Scientist: How can a nanobody grip a patch of Aliicoccus persicus arsenate reductase that mixes acidic side chains, exposed backbone and small hydrophobic groups?

The target sequence is MVKIYGYKKCSTCMKAKKFLSENNKDVTFIDMVEDRLDKDTISDVIAQSGEDIDSFFNTRGKKFKELELKDKLPAMSDDEKLDVLASDGMLIKRPITVSRDAVVIGFNENTYRETFKL

The starting nanobody is QVQLVESGGGLVQAGGSLRLSCAASESTISSYVMGWFRQAPGPEREFVATINTSGSTAYYRNSVKGRFTISRDNAKNTVYLQMNNMKPEDTAVYYCAAHKPGPEGEVFAWEYWGQGTQVTVSS

Co-folded model of the target and the binder:
């Protein structure tokens, strides 16, 4: 079973969902923009990846720029960063696809075939 | 190619401690994110703890926070999991795993896995 964290109005997110479903994966789609993720869920995804929390911020997004996070992030604790990510799903990169063995940011057909053994 | 071998598993009484080691060979682990995962009968394998390449930042599953500590010694090419105040629900096969960190938008797939070491916590 594979989970996709995304946004129903994001075309890339919906392409990822369609691609995995058409390749016979059991997919759960979670709209993290309409149905905000709690801090514990975000924390678990980041921890499962083993990657820096900064890698999960949508740095090219409008909300990221409006909050001036580029200059603020270096001074924030991880807990403060989690609070920010939990405040608005538009601040989180999308889609994020999670299985037991992988966390994948973005959508690419070749990447998905290799990672999820399609 | 990284080859990973776990050791230090065994039987421990509830409330006791064990220290797991993961020795790597064929390549150094200094450029890899390292992690410990566990598999009990029934449920899917779950992460336990992960640690960045330098060892400066570690993440833990909520149920083990404050009890378990992941650490690494890049000079010895080894990763450790210190498990304190152990509980029967910690009983599982523990796996060491590795992946290379990637640029933004890349896959964070746990690429290399050990064969596991059994940990049993008796009540």
């Amino acid at each position: 079973m594979v989970k996709i964290y995304g946004y129903k109005k994001c075309s890339t997110c919906m392409k990822a969902k369609k691609f995995l479903s058409e390749n016979n994966k059991d997919v759960t789609f979670i709209d993290m923009v309409e149905d905000r993720l709690d801090k514990d869920t975000i924390s678990d995804v980041i921890a499962q990846s083993g990657e820096d929390i900064d890698s999960f911020f949508n740095t090219r997004g409008k909300k990221f720029k409006e909050l001036e996070l580029k200059d603020k992030l270096p001074a924030m604790s991880d807990d403060e960063k989690l609070d920010v990510l939990a405040s608005d799903g538009m601040l989180i990169k999308r889609p994020i696809t999670v299985s037991r063995d992988a966390v994948v940011i973005g959508f690419n057909e070749n990447t998905y075939r290799e990672t999820f053994k399609l | 190619q990284v080859q990973l071998v776990e050791s230090g598993g065994g039987l421990v009484q509830a409330g006791g401690s064990l220290r797991l080691s993961c020795a790597a060979s064929e390549s150094t682990i200094s450029s890899y994110v390292m992690g410990w995962f566990r598999q009990a009968p029934g449920p899917e394998r779950e992460f336990v703890a992960t640690i960045n390449t330098s060892g400066s930042t570690a993440y833990y599953r909520n149920s083990v926070k404050g009890r378990f500590t992941i650490s690494r010694d890049n000079a010895k090419n080894t990763v450790y999991l210190q498990m304190n105040n152990m509980k029967p629900e910690d009983t599982a096969v523990y796996y060491c795993a590795a992946h290379k960190p990637g640029p933004e938008g890349e896959v964070f797939a746990w690429e290399y896995w050990g064969q596991g070491t059994q940990v049993t916590v008796s009540s």

Colleague: We can only answer from predictions: the interfaces are modelled, and their effects on binding are computed rather than measured. Numbering runs sequentially along each chain, without an antibody scheme.

Scientist: The binder's H99, in CDR3, hydrogen-bonds to the target's S49 backbone and lies against its E51. Does H99R weaken or strengthen the grip?

Colleague: It strengthens the predicted grip and becomes the baseline. Arginine keeps both contacts and adds a salt bridge to target E51, probably because it offers reach and a dependable positive charge. Elsewhere, binder N62 gains contacts with target D40 and D44, while binder V33 loosens from target G50.

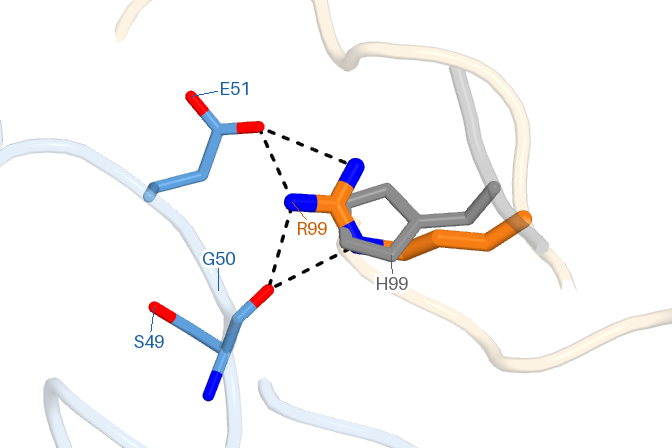
H99R beside target S49, G50 and E51, with the old side chain gray, the new one orange and target residues blue. Throughout, dashed lines are the polar contacts of just the one model drawn; some don't hold up in repeat predictions, and the text doesn't count them.

Scientist: Binder T50, in CDR2, hydrogen-bonds to the target's A47 backbone and touches its G50. Binder V107, in CDR3, rests on target V104 and T111. Which binds more tightly, T50F/V107A or the baseline?

Colleague: The baseline, by a wide predicted margin. The variant has no reliable docked position. Phenylalanine removes a hydroxyl and adds bulk, while alanine offers less hydrophobic surface; either could be responsible.

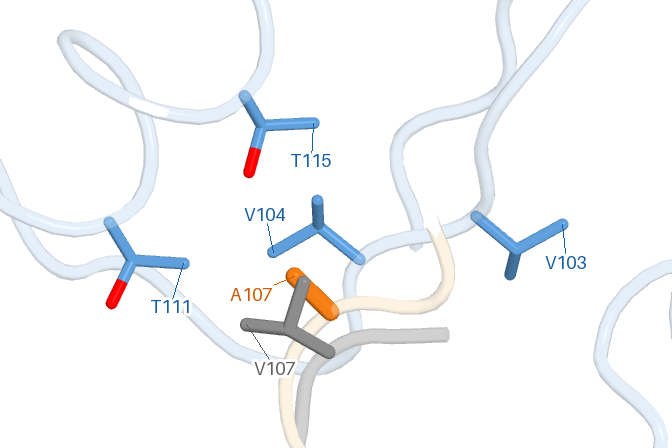
V107A near target V103, V104, T111 and T115.

Scientist: Binder V33, in CDR1, now grazes target G50 and E51, and binder Y59, in CDR2, lies against both and target A47. Is V33L/Y59W likely to hurt?

Colleague: Yes, predicted binding falls. Both replacements keep the same neighbors, although binder F47 loses contact with target D44 and small gains appear elsewhere. The extra bulk may shift the fit, but the contacts give no clear explanation.

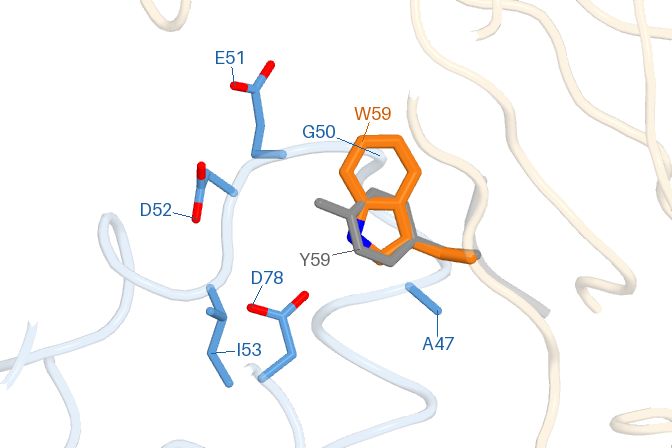
Y59W near target A47, G50, E51 and D52.

Scientist: In CDR3, binder E104 has no lasting target contact, and binder E106 pairs backbone to backbone with target I105. Does E104P/E106L weaken the interaction?

Colleague: Yes, in the prediction. Leucine keeps the backbone bond and adds packing against target I105, while proline makes no stable contact. That doesn't explain the loss, though proline might constrain the loop unfavorably.

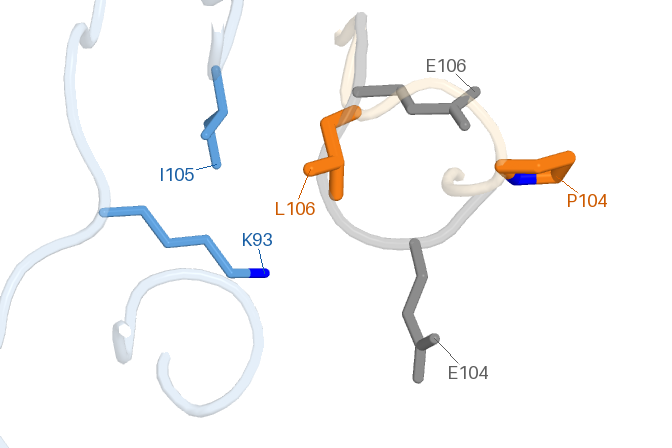
E104P and E106L with target K93 and I105.

Scientist: Binder R99 bonds to the target's S49 backbone and forms a salt bridge with its E51. Does R99D loosen or tighten the grip?

Colleague: It greatly loosens the predicted grip, leaving no dependable pose. Aspartate would put negative charge near target E51. Repulsion there would fit the order of arginine, then histidine, then aspartate.

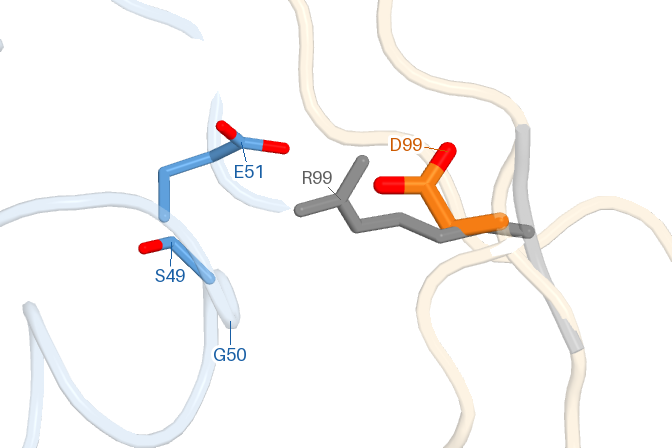
R99D beside target S49, G50 and E51.

Scientist: Binder T50 meets target A47 and G50, while binder A109, in CDR3, brushes target D101, A102 and T115. How does T50I/A109T compare with the baseline?

Colleague: The baseline is predicted to bind far better, and the variant's placement is uncertain. Isoleucine is branched like threonine but lacks its hydroxyl, and threonine may crowd position 109. We can't separate those effects.

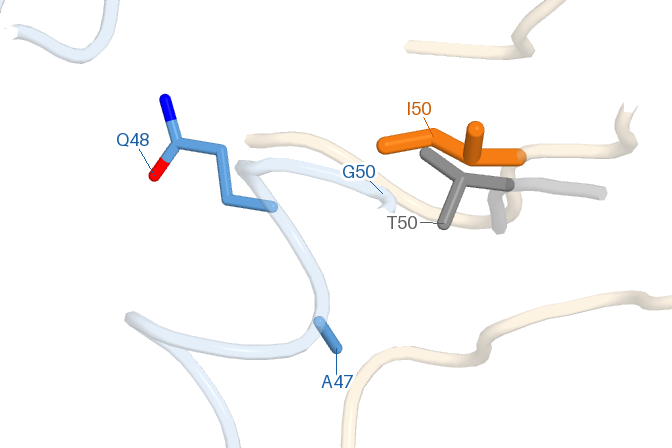
T50I beside target A47, Q48 and G50.

Scientist: Binder T57, in CDR2, has no consistent target contact, and binder E106 has its backbone bond to target I105. Is T57S/E106L likely to hurt?

Colleague: No, it should help, and both mutations join the baseline. Serine makes no stable contact, while leucine again packs against target I105. That hydrophobic pairing is a plausible reason and casts suspicion on the earlier proline, but E106L is never tested alone.

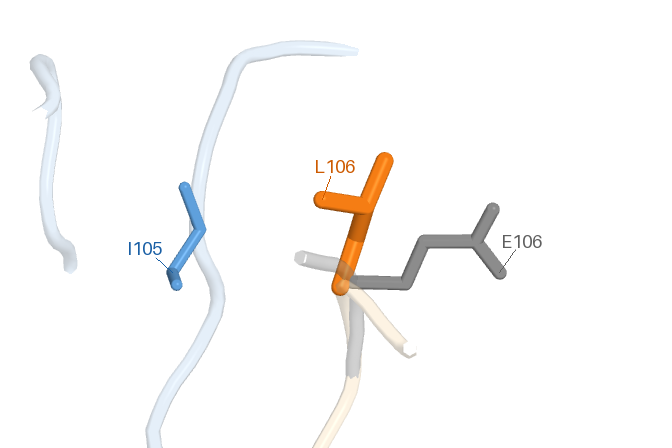
E106L beside target I105.

Scientist: Binder Y59 lies against target A47, G50 and E51. Does Y59F weaken the interaction?

Colleague: Yes, the predicted loss is large. The ring still touches target A47 and G50 but loses E51. Only the hydroxyl is removed, which suggests that tyrosine's polar tip matters beside this acidic residue.

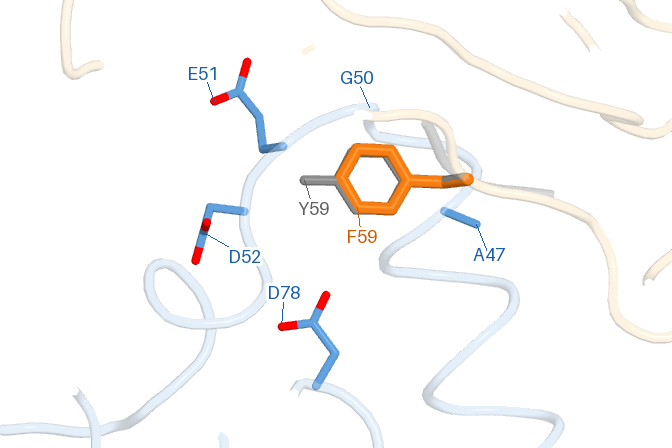
Y59F near target A47, G50, E51 and D52.

Scientist: Binder L106 packs and pairs with target I105. Binder F108, also in CDR3, nestles among target S49, E51, V103 and I105, with a backbone bond to V103. Does L106I/F108W weaken or strengthen the grip?

Colleague: It sharply weakens the predicted grip. Both backbone bonds survive and tryptophan reaches target F56, but isoleucine no longer packs on target I105. Binder Y59 and R99 also lose packing against target E51, so the larger ring may displace its neighbors, though either mutation could contribute.

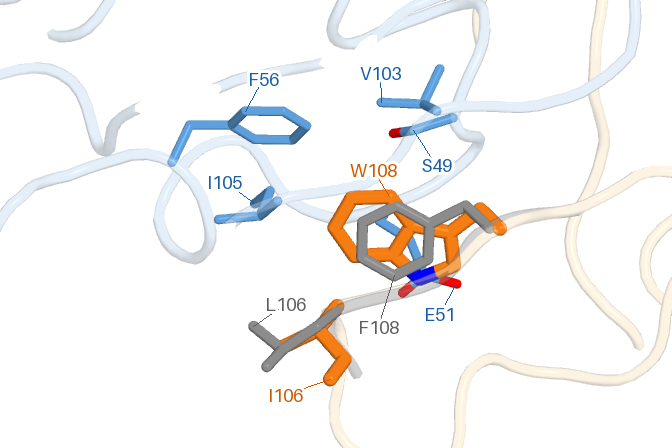
L106I and F108W with target S49, E51, F56, V103 and I105.

Scientist: Binder Y59 and F108 both touch target E51, with F108 also covering target S49, V103 and I105. Which holds better, Y59F/F108A or the baseline?

Colleague: The baseline, by far, in the prediction. Alanine keeps the backbone bond but packs only against target S49, and phenylalanine 59 again misses target E51. Lost packing probably hurts, but Y59F is already very costly alone, so alanine's share is unclear.

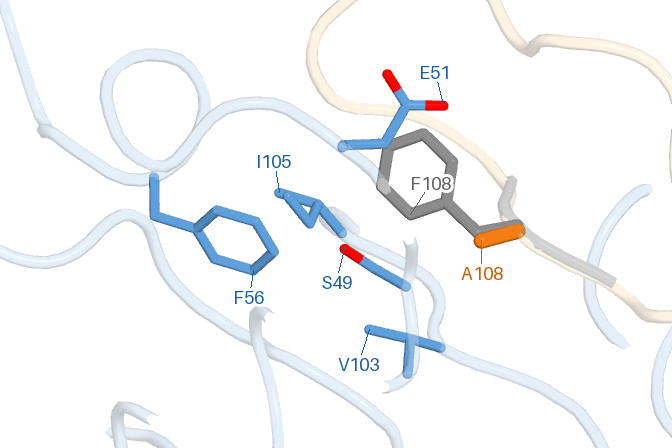
F108A with target S49, E51, F56, V103 and I105.

Scientist: Binder T50 bonds to the target's A47 backbone, and binder L106 sits against target I105. Is T50Y/L106F likely to hurt?

Colleague: Yes, predicted binding drops steeply, with no trustworthy pose. Tyrosine has a hydroxyl, but much farther out than threonine's. All three larger replacements at position 50 fare badly, suggesting limited room, although each comes with a second mutation.

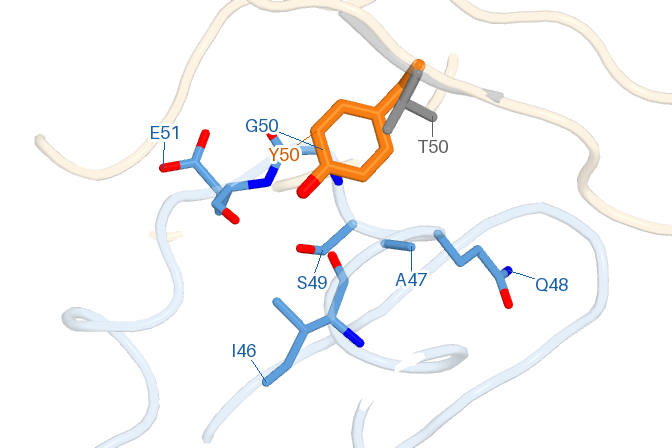
T50Y laid onto the earlier design's pose, near target A47, Q48, S49 and G50.

Scientist: Binder F108 reaches target V103 and I105, while binder A109 skims target D101, A102 and T115. Does F108Y/A109D weaken the interaction?

Colleague: Yes, severely in the prediction, and no convincing arrangement emerges. Tyrosine may bury a hydroxyl among hydrophobic groups, and aspartate may repel target D101.

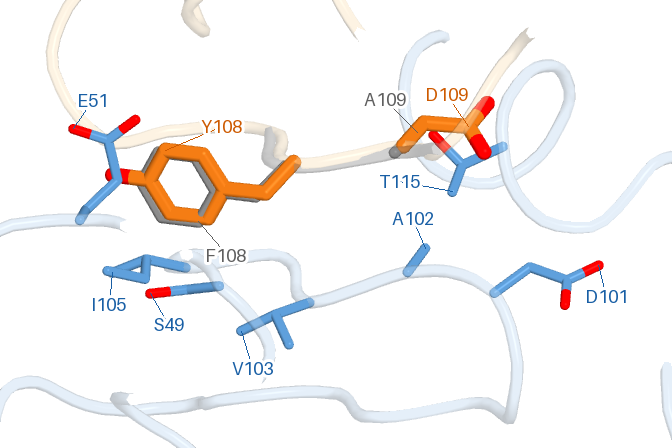
F108Y and A109D with target S49, E51, D101, A102, V103, I105 and T115.

Scientist: Binder Y59 covers target A47, G50 and E51, and binder F108 spans target S49, E51, V103 and I105. Does Y59L/F108I loosen or tighten the grip?

Colleague: It loosens the predicted grip greatly, and the docking becomes unreliable. Hydrophobicity alone may not replace the two rings' flat shape and reach, or the tyrosine's hydroxyl.

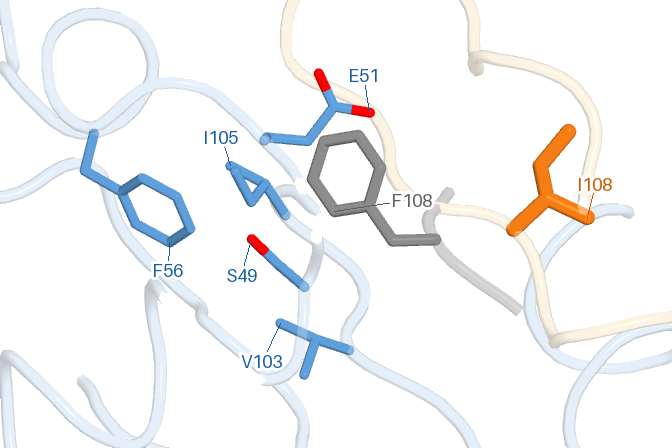
F108I with target S49, E51, F56, V103 and I105.

Scientist: Binder I29, in CDR1, has no regular contact with the target. Which binds more tightly, I29L or the baseline?

Colleague: Neither; their predicted binding looks equivalent, so the baseline stays. Leucine makes no lasting contact either, consistent with a conservative swap away from the interface.

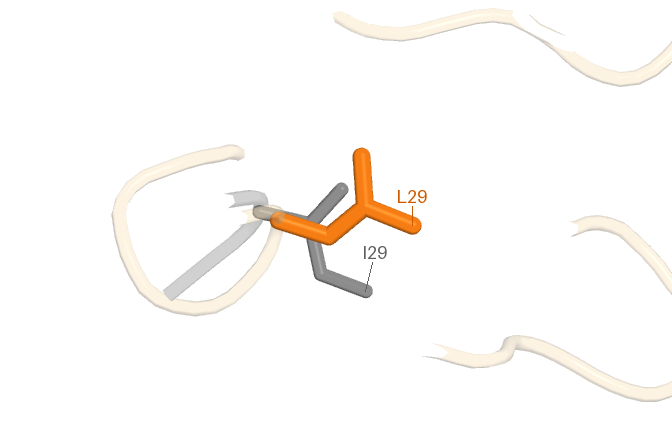
I29L, with no target residue close enough to draw.

Scientist: Binder I29 stays clear of the target, and binder G102, in CDR3, just grazes target E51. Is I29L/G102S likely to hurt?

Colleague: No, it should help greatly, and both mutations are kept. Neither new residue makes steady contact, but binder R45 gains packing against target R100, and binder W110 against target D101. Since I29L alone changes little, G102S is the likely cause. Serine may steady the loop, though the contacts don't establish that.

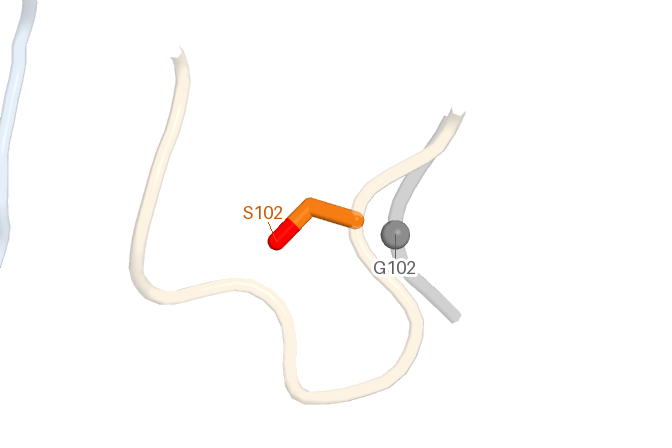
G102S, with no target residue close enough to draw.

Scientist: Which design comes out best overall?

Colleague: This one, carrying I29L/T57S/H99R/G102S/E106L, with a confidently modelled interface and far better predicted binding than the start.

Its sequence is QVQLVESGGGLVQAGGSLRLSCAASESTLSSYVMGWFRQAPGPEREFVATINTSGSSAYYRNSVKGRFTISRDNAKNTVYLQMNNMKPEDTAVYYCAARKPSPEGLVFAWEYWGQGTQVTVSS

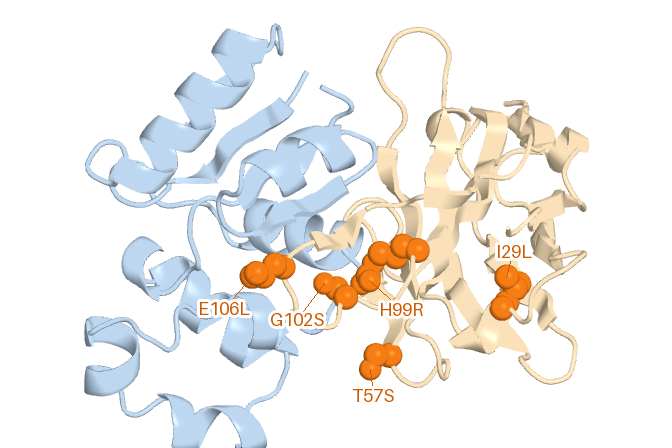
The final complex, with the target pale blue, the binder pale orange and side chains that differ from the start as orange spheres.

Scientist: So what does this target want from a binder?

Colleague: Around target A47 to E51, the predictions favor a long, positive arginine at binder position 99, tyrosine with its hydroxyl at 59 and, less certainly, a small polar threonine at 50.

Along target V103 to I105, they favor backbone pairing and fitted hydrophobic side chains: binder L106, V107 and F108, though that evidence comes from paired mutations. Binder W110 and framework R45 hold target D101, while binder F47 and N62 meet the helix around target D44, all untested by mutation. Serine is favored at binder 102, probably for loop shape.

The predictions argue against an acid at binder 99 or losing the hydroxyl at 59. More tentatively, they disfavor extra bulk at 50 or 109, proline at 104, and reshaping the ring at 108.